Side-Chain Substitutions in a Nanobody Against a Bacterial Phospholipase

The target was a bacterial phospholipase with the sequence: MINRTTCLIAALLFTTAVNALAQDYNMYEHGSYIHKKDTLPYRILFPEHFDPNQKYPLVFVLHGSGERGNDNKSQLVHGGQLFLQVRYREKFPAIVVFPQCPADGSWSNRVIEKDANGKEKQLFRVGGEPTPAMRMLLGCVDQFLDKPFVDKHRVYIGGLSNGGMGTFEILRRKPDVFAAAFAICGGDNTRNAKIYAQKVPMWIFHGEKDDVVLYQHSLIMVDAIKAAGGHPKFTLYANDGHNSWDDAFAEPDLLPWLFGNSK

The starting nanobody, numbered sequentially along its chain, was: EVQLVESGGGVVQPGGSLRLSCAASGSTISTYIMAWYRQAPGKQRELVALITPGGITSSADSVKGRFTISRVNAKDTVYLQMNSLRPEDTALYYCYMINVFSSPGPDYWGQGTLVTVSS

Co-folded model of the target and the binder:
């Protein structure tokens, strides 16, 4: 009797779990930011029991170069499941936006050069014009800030790889907007640290074995932010390569830390 | 000019059913969140049910399992199927069209349709 009841309960739970996974990304609505002739597609998750007459935290998440395109789907592959977890939806009701960079674009205005062996180097600017994708992202952020259901004291941003670099870049371009940020396997020019070091709490992540974006890029930014009066969190994964976003998004304290900050 | 016109309200016995309709003109609804609100005499307006462009729905606990919101974008129309009606469902029901995704612009309210549940 107990074994039959346990089997029936297990079968029911398994069926429910499979159905939930099949619909998870369908919870992200399709949207776009349009300016003149340009379009920045995004996926957007509304809080459970969304009421447009209430104010909610707002999170932007920037994908890496591998998720660029125009399918308005691939940008959810890394980090999209995190915000769908029931415990987080219940504890941290929020609006979460995943914009998608065009296939030929970049969030960051960094320059990639190749060395004599064909290996790529990341060269970060002090200033410079934003890329077309970053210009569209800046406008997209401004448009959301004007919505009455957005709590301007609780706006957050994070990203991975090129999106991690874009996270640093948008912080220097909008240092008064974000209450906290996280950057995964990214970087910036250390001379920019003073712009956001004392204004935006940051959690910076990197894989020590990352051979695409060397972890030293994050390490020098941590040091530069500290030197400029900031108190960044830093997590270095000894065994991760250019995939540290898997471990970073699995950190049990990431969302509690993020949503615990306000301006 | 964008207009929302509600219809389908009326007087019904407890346990009965009604279907409310909201037809939009002057705009399509395909990119908007659509909602039904209600206001009983002397009370604040409250959210009843909401439906996103992709068809994700949400409803108030007081109506969950009894009311179903749906949309037909090709007709620019939103529906509220109300089953197992109770006297406390008596209210003026408003259609609401919410601007979330596009350039700045207003939200739109309908004029409302009255639902009375009484014996």
């Amino acid at each position: 009797m107990i074994n039959r009841t346990t089997c029936l309960i297990a079968a029911l739970l398994f069926t429910t779990a499979v159905n939930a996974l099949a619909q998870d990304y369908n919870m992200y609505e399709h949207g776009s930011y349009i300016h003149k002739k340009d379009t920045l597609p995004y996926r957007i998750l509304f809080p459970e029991h969304f009421d447009p007459n209430q104010k909610y935290p707002l999170v932007f998440v920037l994908h890496g170069s591998g998720e660029r395109g125009n399918d308005n789907k691939s940008q959810l592959v890394h980090g999209g499941q995190l915000f769908l977890q029931v415990r987080y939806r219940e504890k941290f009701p929020a609006i979460v936006v995943f914009p998608q960079c065009p296939a030929d674009g970049s969030w960051s205005n960094r320059v990639i050069e190749k060395d004599a062996n064909g290996k790529e180097k990341q060269l970060f600017r002090v200033g410079g014009e934003p890329t077309p994708a970053m210009r569209m992202l800046l406008g997209c952020v401004d448009q959301f800030l004007d919505k009455p259901f957005v709590d301007k004291h609780r706006v957050y941003i994070g990203g991975l790889s090129n999106g991690g670099m874009g996270t640093f870049e948008i912080l220097r371009r909008k240092p008064d907007v974000f209450a906290a940020a996280f950057a995964i396997c990214g970087g910036d020019n250390t001379r920019n640290a003073k712009i956001y070091a004392q204004k935006v709490p940051m959690w910076i992540f990197h894989g020590e074995k990352d051979d695409v974006v060397l972890y030293q890029h994050s390490l020098i930014m941590v040091d530069a932010i500290k030197a400029a009066g900031g108190h960044p969190k830093f997590t270095l994964y000894a065994n991760d390569g250019h995939n540290s976003w898997d471990d970073a998004f699995a950190e049990p304290d990431l969302l509690p830390w993020l949503f615990g900050n306000s301006k | 000019e964008v207009q929302l016109v509600e219809s389908g309200g009326g007087v019904v016995q407890p346990g009965g059913s009604l279907r409310l309709s909201c037809a939009a003109s002057g705009s399509t609804i395909s990119t908007y969140i659509m909602a039904w609100y209600r206001q009983a005499p002397g009370k604040q307006r409250e959210l009843v049910a909401l439906i996103t462009p992709g068809g994700i729905t949400s409803s108030a606990d007081s109506v969950k399992g009894r009311f179903t919101i749906s949309r037909v974008n090709a007709k620019d129309t939103v529906y509220l199927q109300m089953n197992s009606l109770r006297p406390e469902d008596t209210a003026l029901y408003y259609c609401y069209m919410i601007n979330v995704f596009s350039s700045p612009g207003p939200d739109y309210w309908g004029q409302g349709t009255l639902v009375t549940v009484s014996s």

All structures and effects described here are computed predictions, and none was measured in the laboratory.

Round 1 combined four substitutions in the nanobody, Pro53Arg and Gly54Arg in CDR2 and Phe101Lys and Ser103Leu in CDR3, which together appeared to compromise predicted binding severely. The variant could not be placed reliably on the target. Originally, the backbone of Gly54 had hydrogen-bonded to target Glu29, and Phe101 had rested against target Glu29, Gly31, Tyr42, Ile44 and Phe46. A lysine may suit that largely nonpolar patch poorly, but no single substitution could be blamed. The starting design remained the baseline.

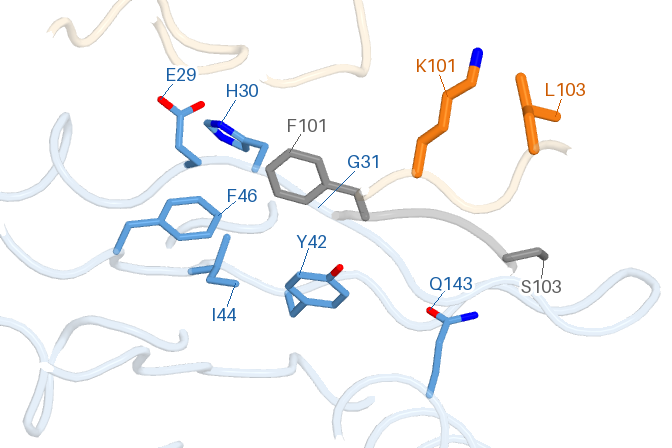
Phe101Lys and Ser103Leu laid onto the earlier pose near target Tyr42, Ile44, Phe46 and Gln143, with old side chains gray, new ones orange and target residues blue. Dashes in these pictures mark polar contacts in a single prediction; some don't hold up in repeat predictions, and the text doesn't count them.

Round 2 tested Ile98Val in CDR3, after which predicted binding was much stronger. Valine kept the contact that isoleucine had made with target Pro52, and the nanobody's Tyr96 gained one with target Asn53. Removing one carbon while keeping a branched, nonpolar side chain may have let the binder settle closer to this target loop. The variant became the baseline.

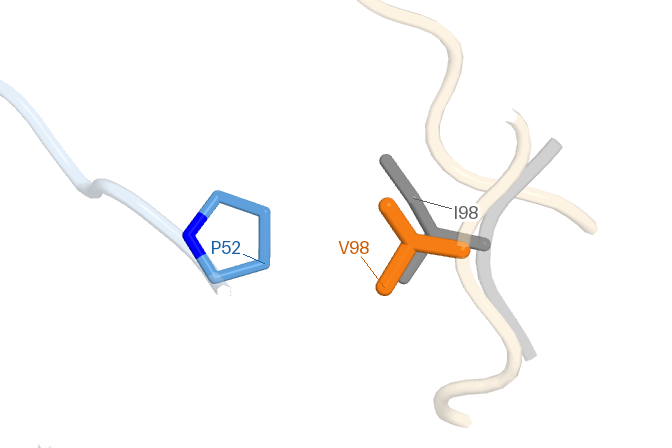
Ile98Val beside target Pro52.

In round 3, Phe101Thr moved predicted binding downward. The phenyl ring had lain against target Gly31, Tyr42, Ile44 and Phe46, whereas threonine made only a backbone hydrogen bond to target Lys147. The neighboring Ser102 gave up its own bond to Lys147 for contacts with target Ser32, Tyr33 and Tyr42, and the binder's Tyr96 lost touch with target Asn53. In this setting, the new contacts apparently did not repay the lost packing, and Phe101 was retained.

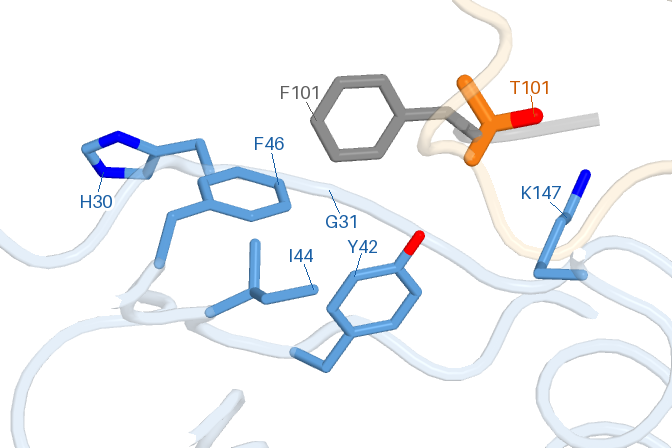
Phe101Thr with target Gly31, Tyr42, Ile44, Phe46 and Lys147.

Round 4 introduced Ser102Met in CDR3, a substitution best described as neutral for predicted binding. Both residues hydrogen-bonded to target Lys147 through the backbone. Such a bond does not require a particular side chain, which probably explained the tolerance. The baseline was unchanged.

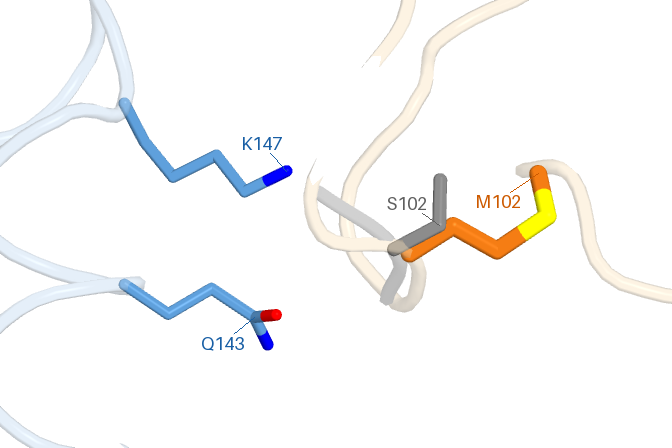
Ser102Met near target Gln143 and Lys147.

In round 5, Ser103Tyr appeared to leave predicted binding about where it was. This CDR3 serine had only grazed target Gln143 and Lys147, and tyrosine merely brushed Gln143. The added ring found no real surface to cover, and the substitution was not carried forward.

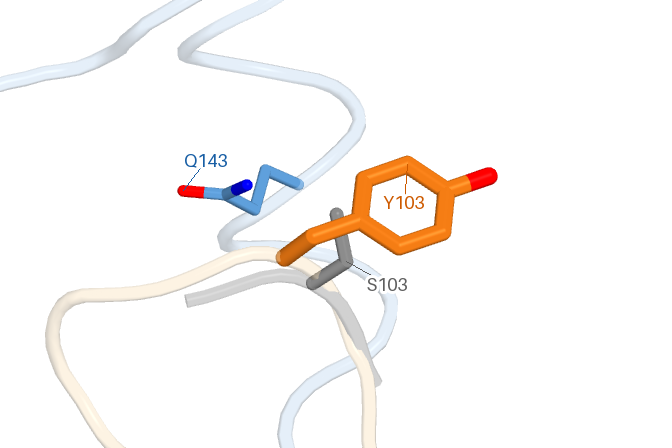
Ser103Tyr near target Gln143.

Round 6 tested Ile56Gly in CDR2, after which predicted binding was weaker. Isoleucine had packed against target Met27 and Glu29, while glycine kept only a faint contact with Glu29. The lost nonpolar contact, particularly with methionine, was the likely cost, although glycine could also have loosened the loop. Ile56 stayed.

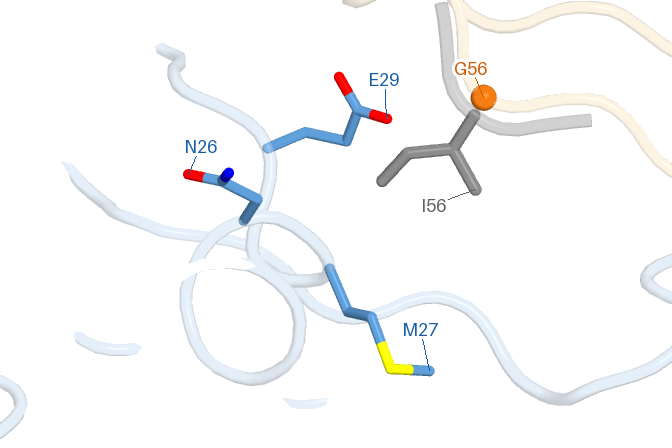
Ile56Gly with target Asn26, Met27 and Glu29.

In round 7, Ile33Pro in CDR1 sent predicted binding sharply downward. Isoleucine had touched target Phe46 and Phe50, but the variant adopted a different pose, with proline against target Ile220. Proline restricts the backbone and lacks an amide hydrogen, so it may have disturbed the structure supporting the binding face. The baseline was kept.

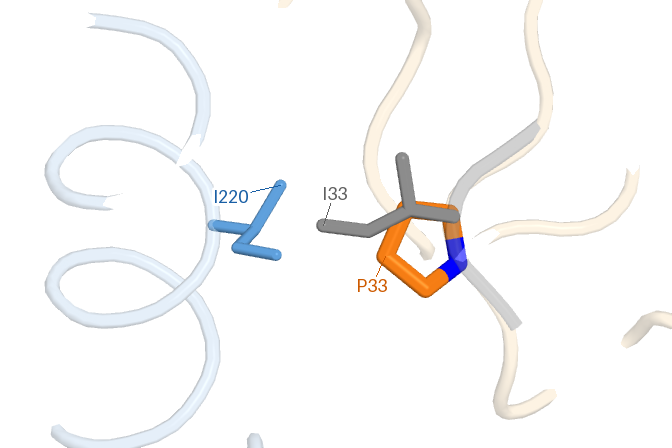
Ile33Pro near target Ile220, with the old binder laid onto the new pose.

Round 8 examined Ser59Tyr in CDR2, which counted as neutral for predicted binding. Serine and tyrosine each made only glancing contact with target His49. The position seemed too peripheral for a larger side chain to matter, and Ser59 was retained.

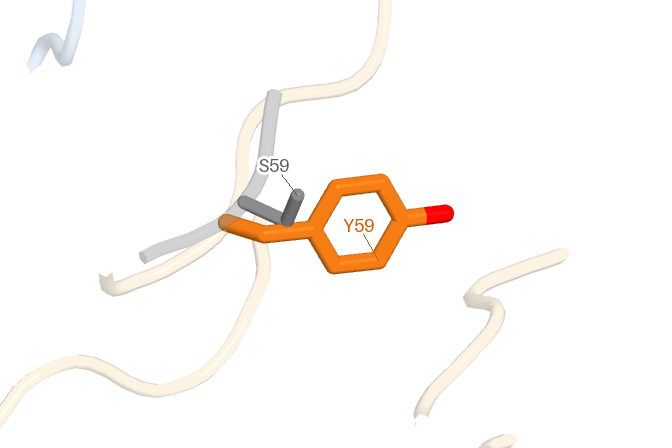
Ser59Tyr, with no target residue close enough to be drawn.

In round 9, Phe101Trp appeared to compromise predicted binding. Tryptophan preserved the packing on target Gly31, Tyr42 and Phe46 and added a backbone hydrogen bond to Tyr42, but it lost the contact with target Ile44. The larger ring system perhaps fitted this patch less closely, so more aromatic surface brought no advantage. The baseline stood.

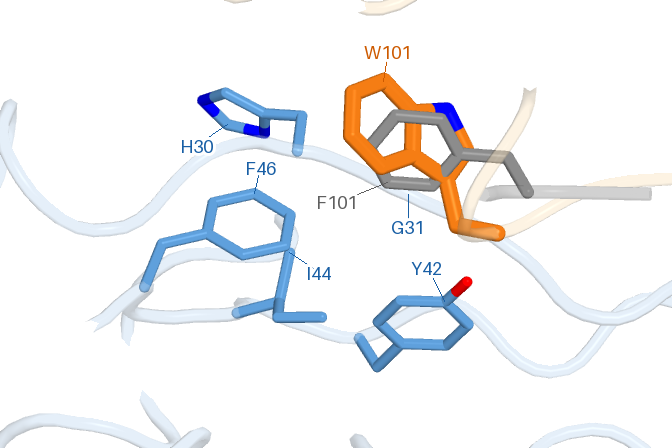
Phe101Trp with target Gly31, Tyr42, Ile44 and Phe46.

Round 10 combined Thr52Lys and Ser59His in CDR2 with Asn99Asp and Ser102Asp in CDR3, after which predicted binding was much weaker. Lys52 replaced threonine's hydrogen bond to target Glu29 with a salt bridge and also touched target Phe46. Both aspartates made backbone hydrogen bonds to target Lys147, and His59 had no consistent partner. However, the pose shifted: the binder's Ile33 lost target Phe46 and Phe50, and its Leu50 also lost Phe50. The salt bridge seemingly could not offset that loss, though the four effects could not be separated. None of the substitutions was kept.

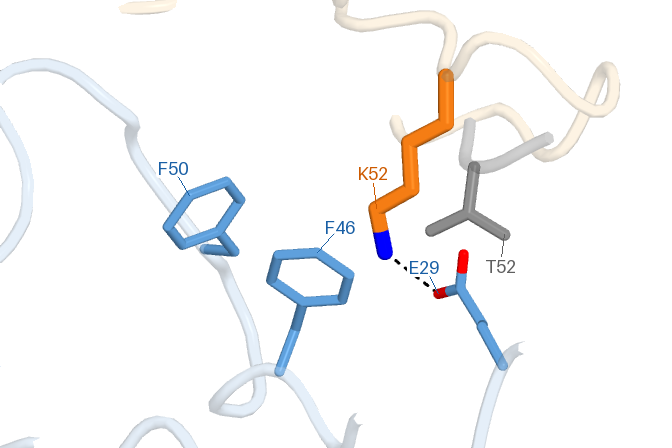
Thr52Lys with target Glu29, Phe46 and Phe50.

In round 11, Met34Leu in CDR1 together with Asn99Pro, Phe101Thr and Asp107Ala in CDR3 moved predicted binding upward. Positions 34 and 107 made no lasting target contact before or after. Asn99 had only skirted target Lys147 and Phe149, whereas Pro99 formed a backbone hydrogen bond to Lys147, and Ser102 lost its bond to that residue. Thr101 kept only target Gly31 from the former aromatic contacts. Elsewhere, the binder's Tyr37 gained packing on target Asn53, Thr52 on target Phe46, and Val98 on target Pro148.

Since Phe101Thr alone had been unfavorable, its effect apparently depended on, or was outweighed by, the accompanying changes. Proline might have stiffened CDR3 in a useful shape, but its contribution was not isolated. All four substitutions entered the baseline.

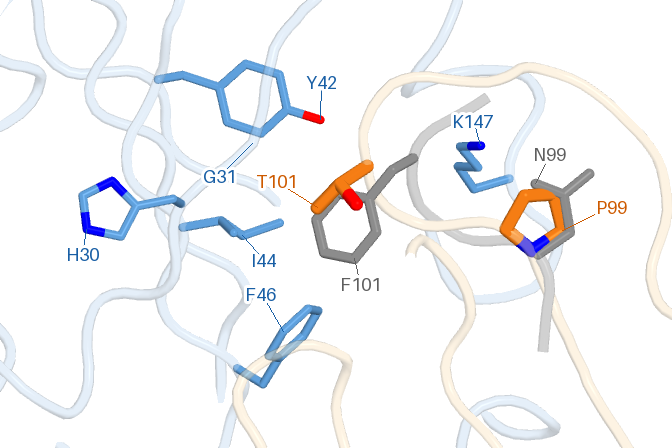
Phe101Thr and Asn99Pro with target Gly31, Tyr42, Ile44, Phe46 and Lys147.

Round 12 tested Ile33Ala, which ranked as a gain for predicted binding. Alanine gave up isoleucine's contacts with target Phe46 and Phe50 and made no steady ones of its own. Meanwhile, the binder's Val100 came to rest on target Phe50 while losing a backbone hydrogen bond to target Tyr42. The smaller residue may have made room for CDR3. This result also suggested that the trouble with proline in round 7 lay in its backbone constraints more than in the removal of isoleucine. Ala33 joined the baseline.

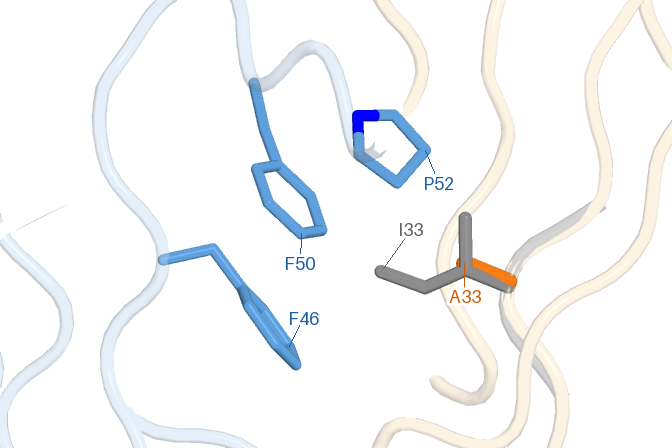
Ile33Ala near target Phe46, Phe50 and Pro52.

In round 13, Leu50Trp in CDR2 appeared to compromise predicted binding severely. Leucine had sat against target Phe50 and Pro52. Tryptophan exchanged Pro52 for target Phe46 and hydrogen-bonded to the backbone of Phe50. Around it, the binder's Val100 lost target Phe50, Ile56 lost target Glu29, and the hydrogen bond from Tyr37 moved from the side chain of target Asn53 to its backbone. The bulky indole probably displaced its neighbors, costing more than it supplied. Leu50 was retained.

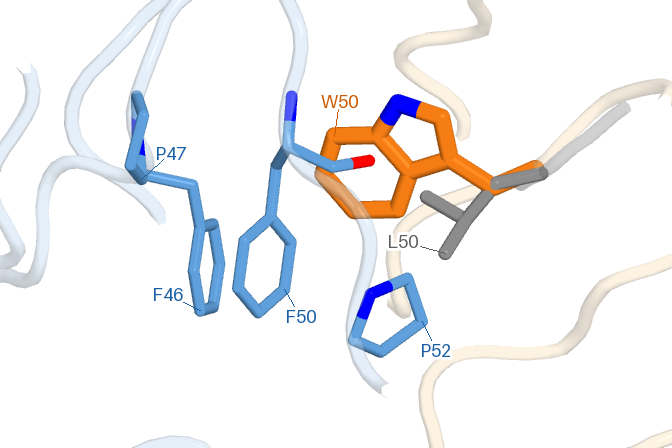
Leu50Trp with target Phe46, Pro47, Phe50 and Pro52.

Round 14 introduced Val98Gln, after which predicted binding was much weaker. Valine had nestled against target Pro52, Pro148 and Phe149. With glutamine, the nanobody took up another pose, in which the new residue hydrogen-bonded to target Tyr215 and Gln216. A longer, polar side chain was presumably ill suited to the original nonpolar site, consistent with the earlier preference for valine over isoleucine. The baseline kept Val98.

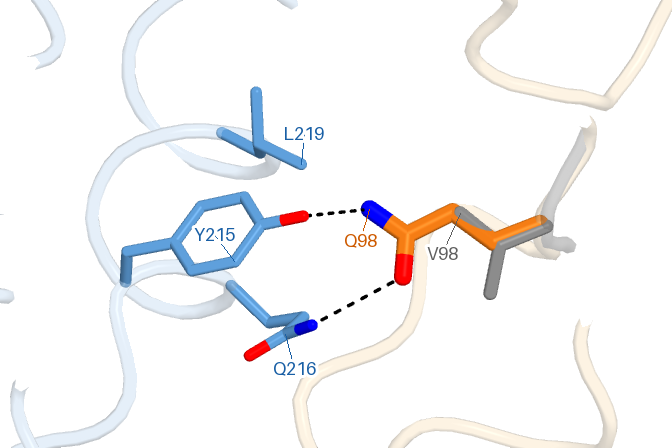
Val98Gln near target Tyr215, Gln216 and Leu219, with the old binder laid onto the new pose.

In round 15, Thr52Asn in CDR2 drove predicted binding steeply downward, leaving no dependable model of the complex. Threonine had hydrogen-bonded to target Glu29 while packing against both Glu29 and target Phe46. Asparagine can also form hydrogen bonds, but it lacks threonine's methyl group and compact branching, which may have been needed to serve both partners. Thr52 stayed.

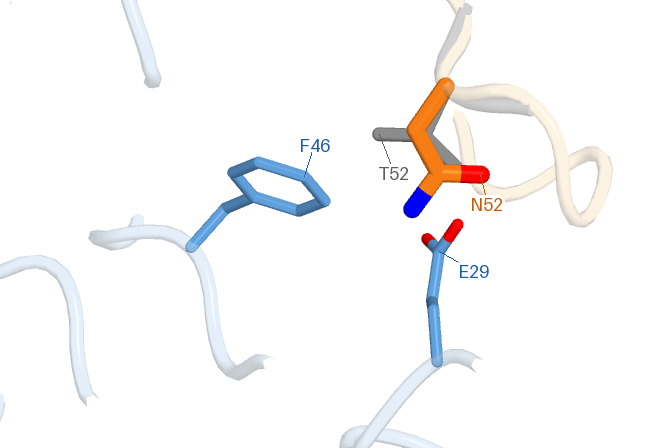
Thr52Asn laid onto the earlier pose beside target Glu29 and Phe46.

Round 16 tested the reversion Thr101Phe, which was essentially neutral for predicted binding. Threonine had touched only target Gly31. Phenylalanine added packing on target Ile44 and Phe46 and a backbone hydrogen bond to target Lys147, while the binder's Ser102 gained contacts with target Tyr33 and Tyr42. The contacts did not explain why these additions brought no benefit. The ring's advantage in round 3 apparently depended on the surrounding sequence, and Thr101 remained.

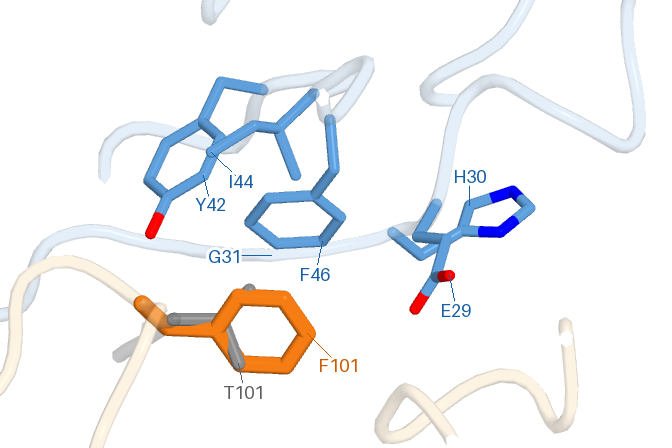
Thr101Phe with target Glu29, Gly31, Tyr42, Ile44 and Phe46.

The best design overall was the baseline established in round 12, carrying Ile33Ala, Met34Leu, Ile98Val, Asn99Pro, Phe101Thr and Asp107Ala. Its interface was modelled with confidence, and its predicted binding was far better than that of the starting nanobody.

Its sequence was: EVQLVESGGGVVQPGGSLRLSCAASGSTISTYALAWYRQAPGKQRELVALITPGGITSSADSVKGRFTISRVNAKDTVYLQMNSLRPEDTALYYCYMVPVTSSPGPAYWGQGTLVTVSS

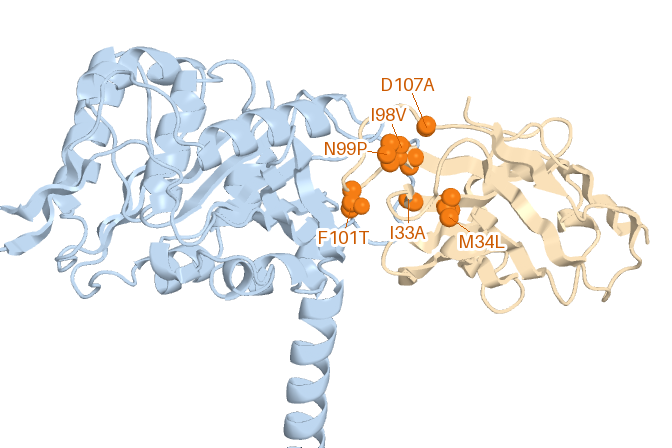
The whole final complex, with the target pale blue, the binder pale orange and side chains that differ from the start as orange spheres.

The predictions favored compact nonpolar side chains against the target surface formed by Phe46, Phe50, Pro52, Pro148 and Phe149. The binder's Leu50, Val98 and Val100 covered this surface, with a small alanine preferred nearby at position 33. Beside it, CDR2 was best served by Thr52, whose hydroxyl bonded to target Glu29, and by the nonpolar Ile56 against target Met27.

Several further contacts completed the modelled interface. The binder's Gly54 backbone bonded to target Glu29, and its Tyr37, Leu47 and Tyr96 met the target loop from Asp51 to Asn53. In CDR3, the backbones of Pro99 and Ser103 bonded to target Lys147, and Ser102 bonded to target Ser32 and Tyr42. Binder positions 59, 102 and 103 each tolerated a larger residue in an earlier baseline without gain, and position 101 accepted either threonine or phenylalanine in the final sequence.

The predictions disfavored tryptophan at binder positions 50 and 101, glutamine at 98, asparagine at 52, glycine at 56 and proline at 33, as well as both combinations that introduced several charged residues. On the whole, they favored side chains that fitted closely and left room for their neighbors over those that simply added bulk or charge.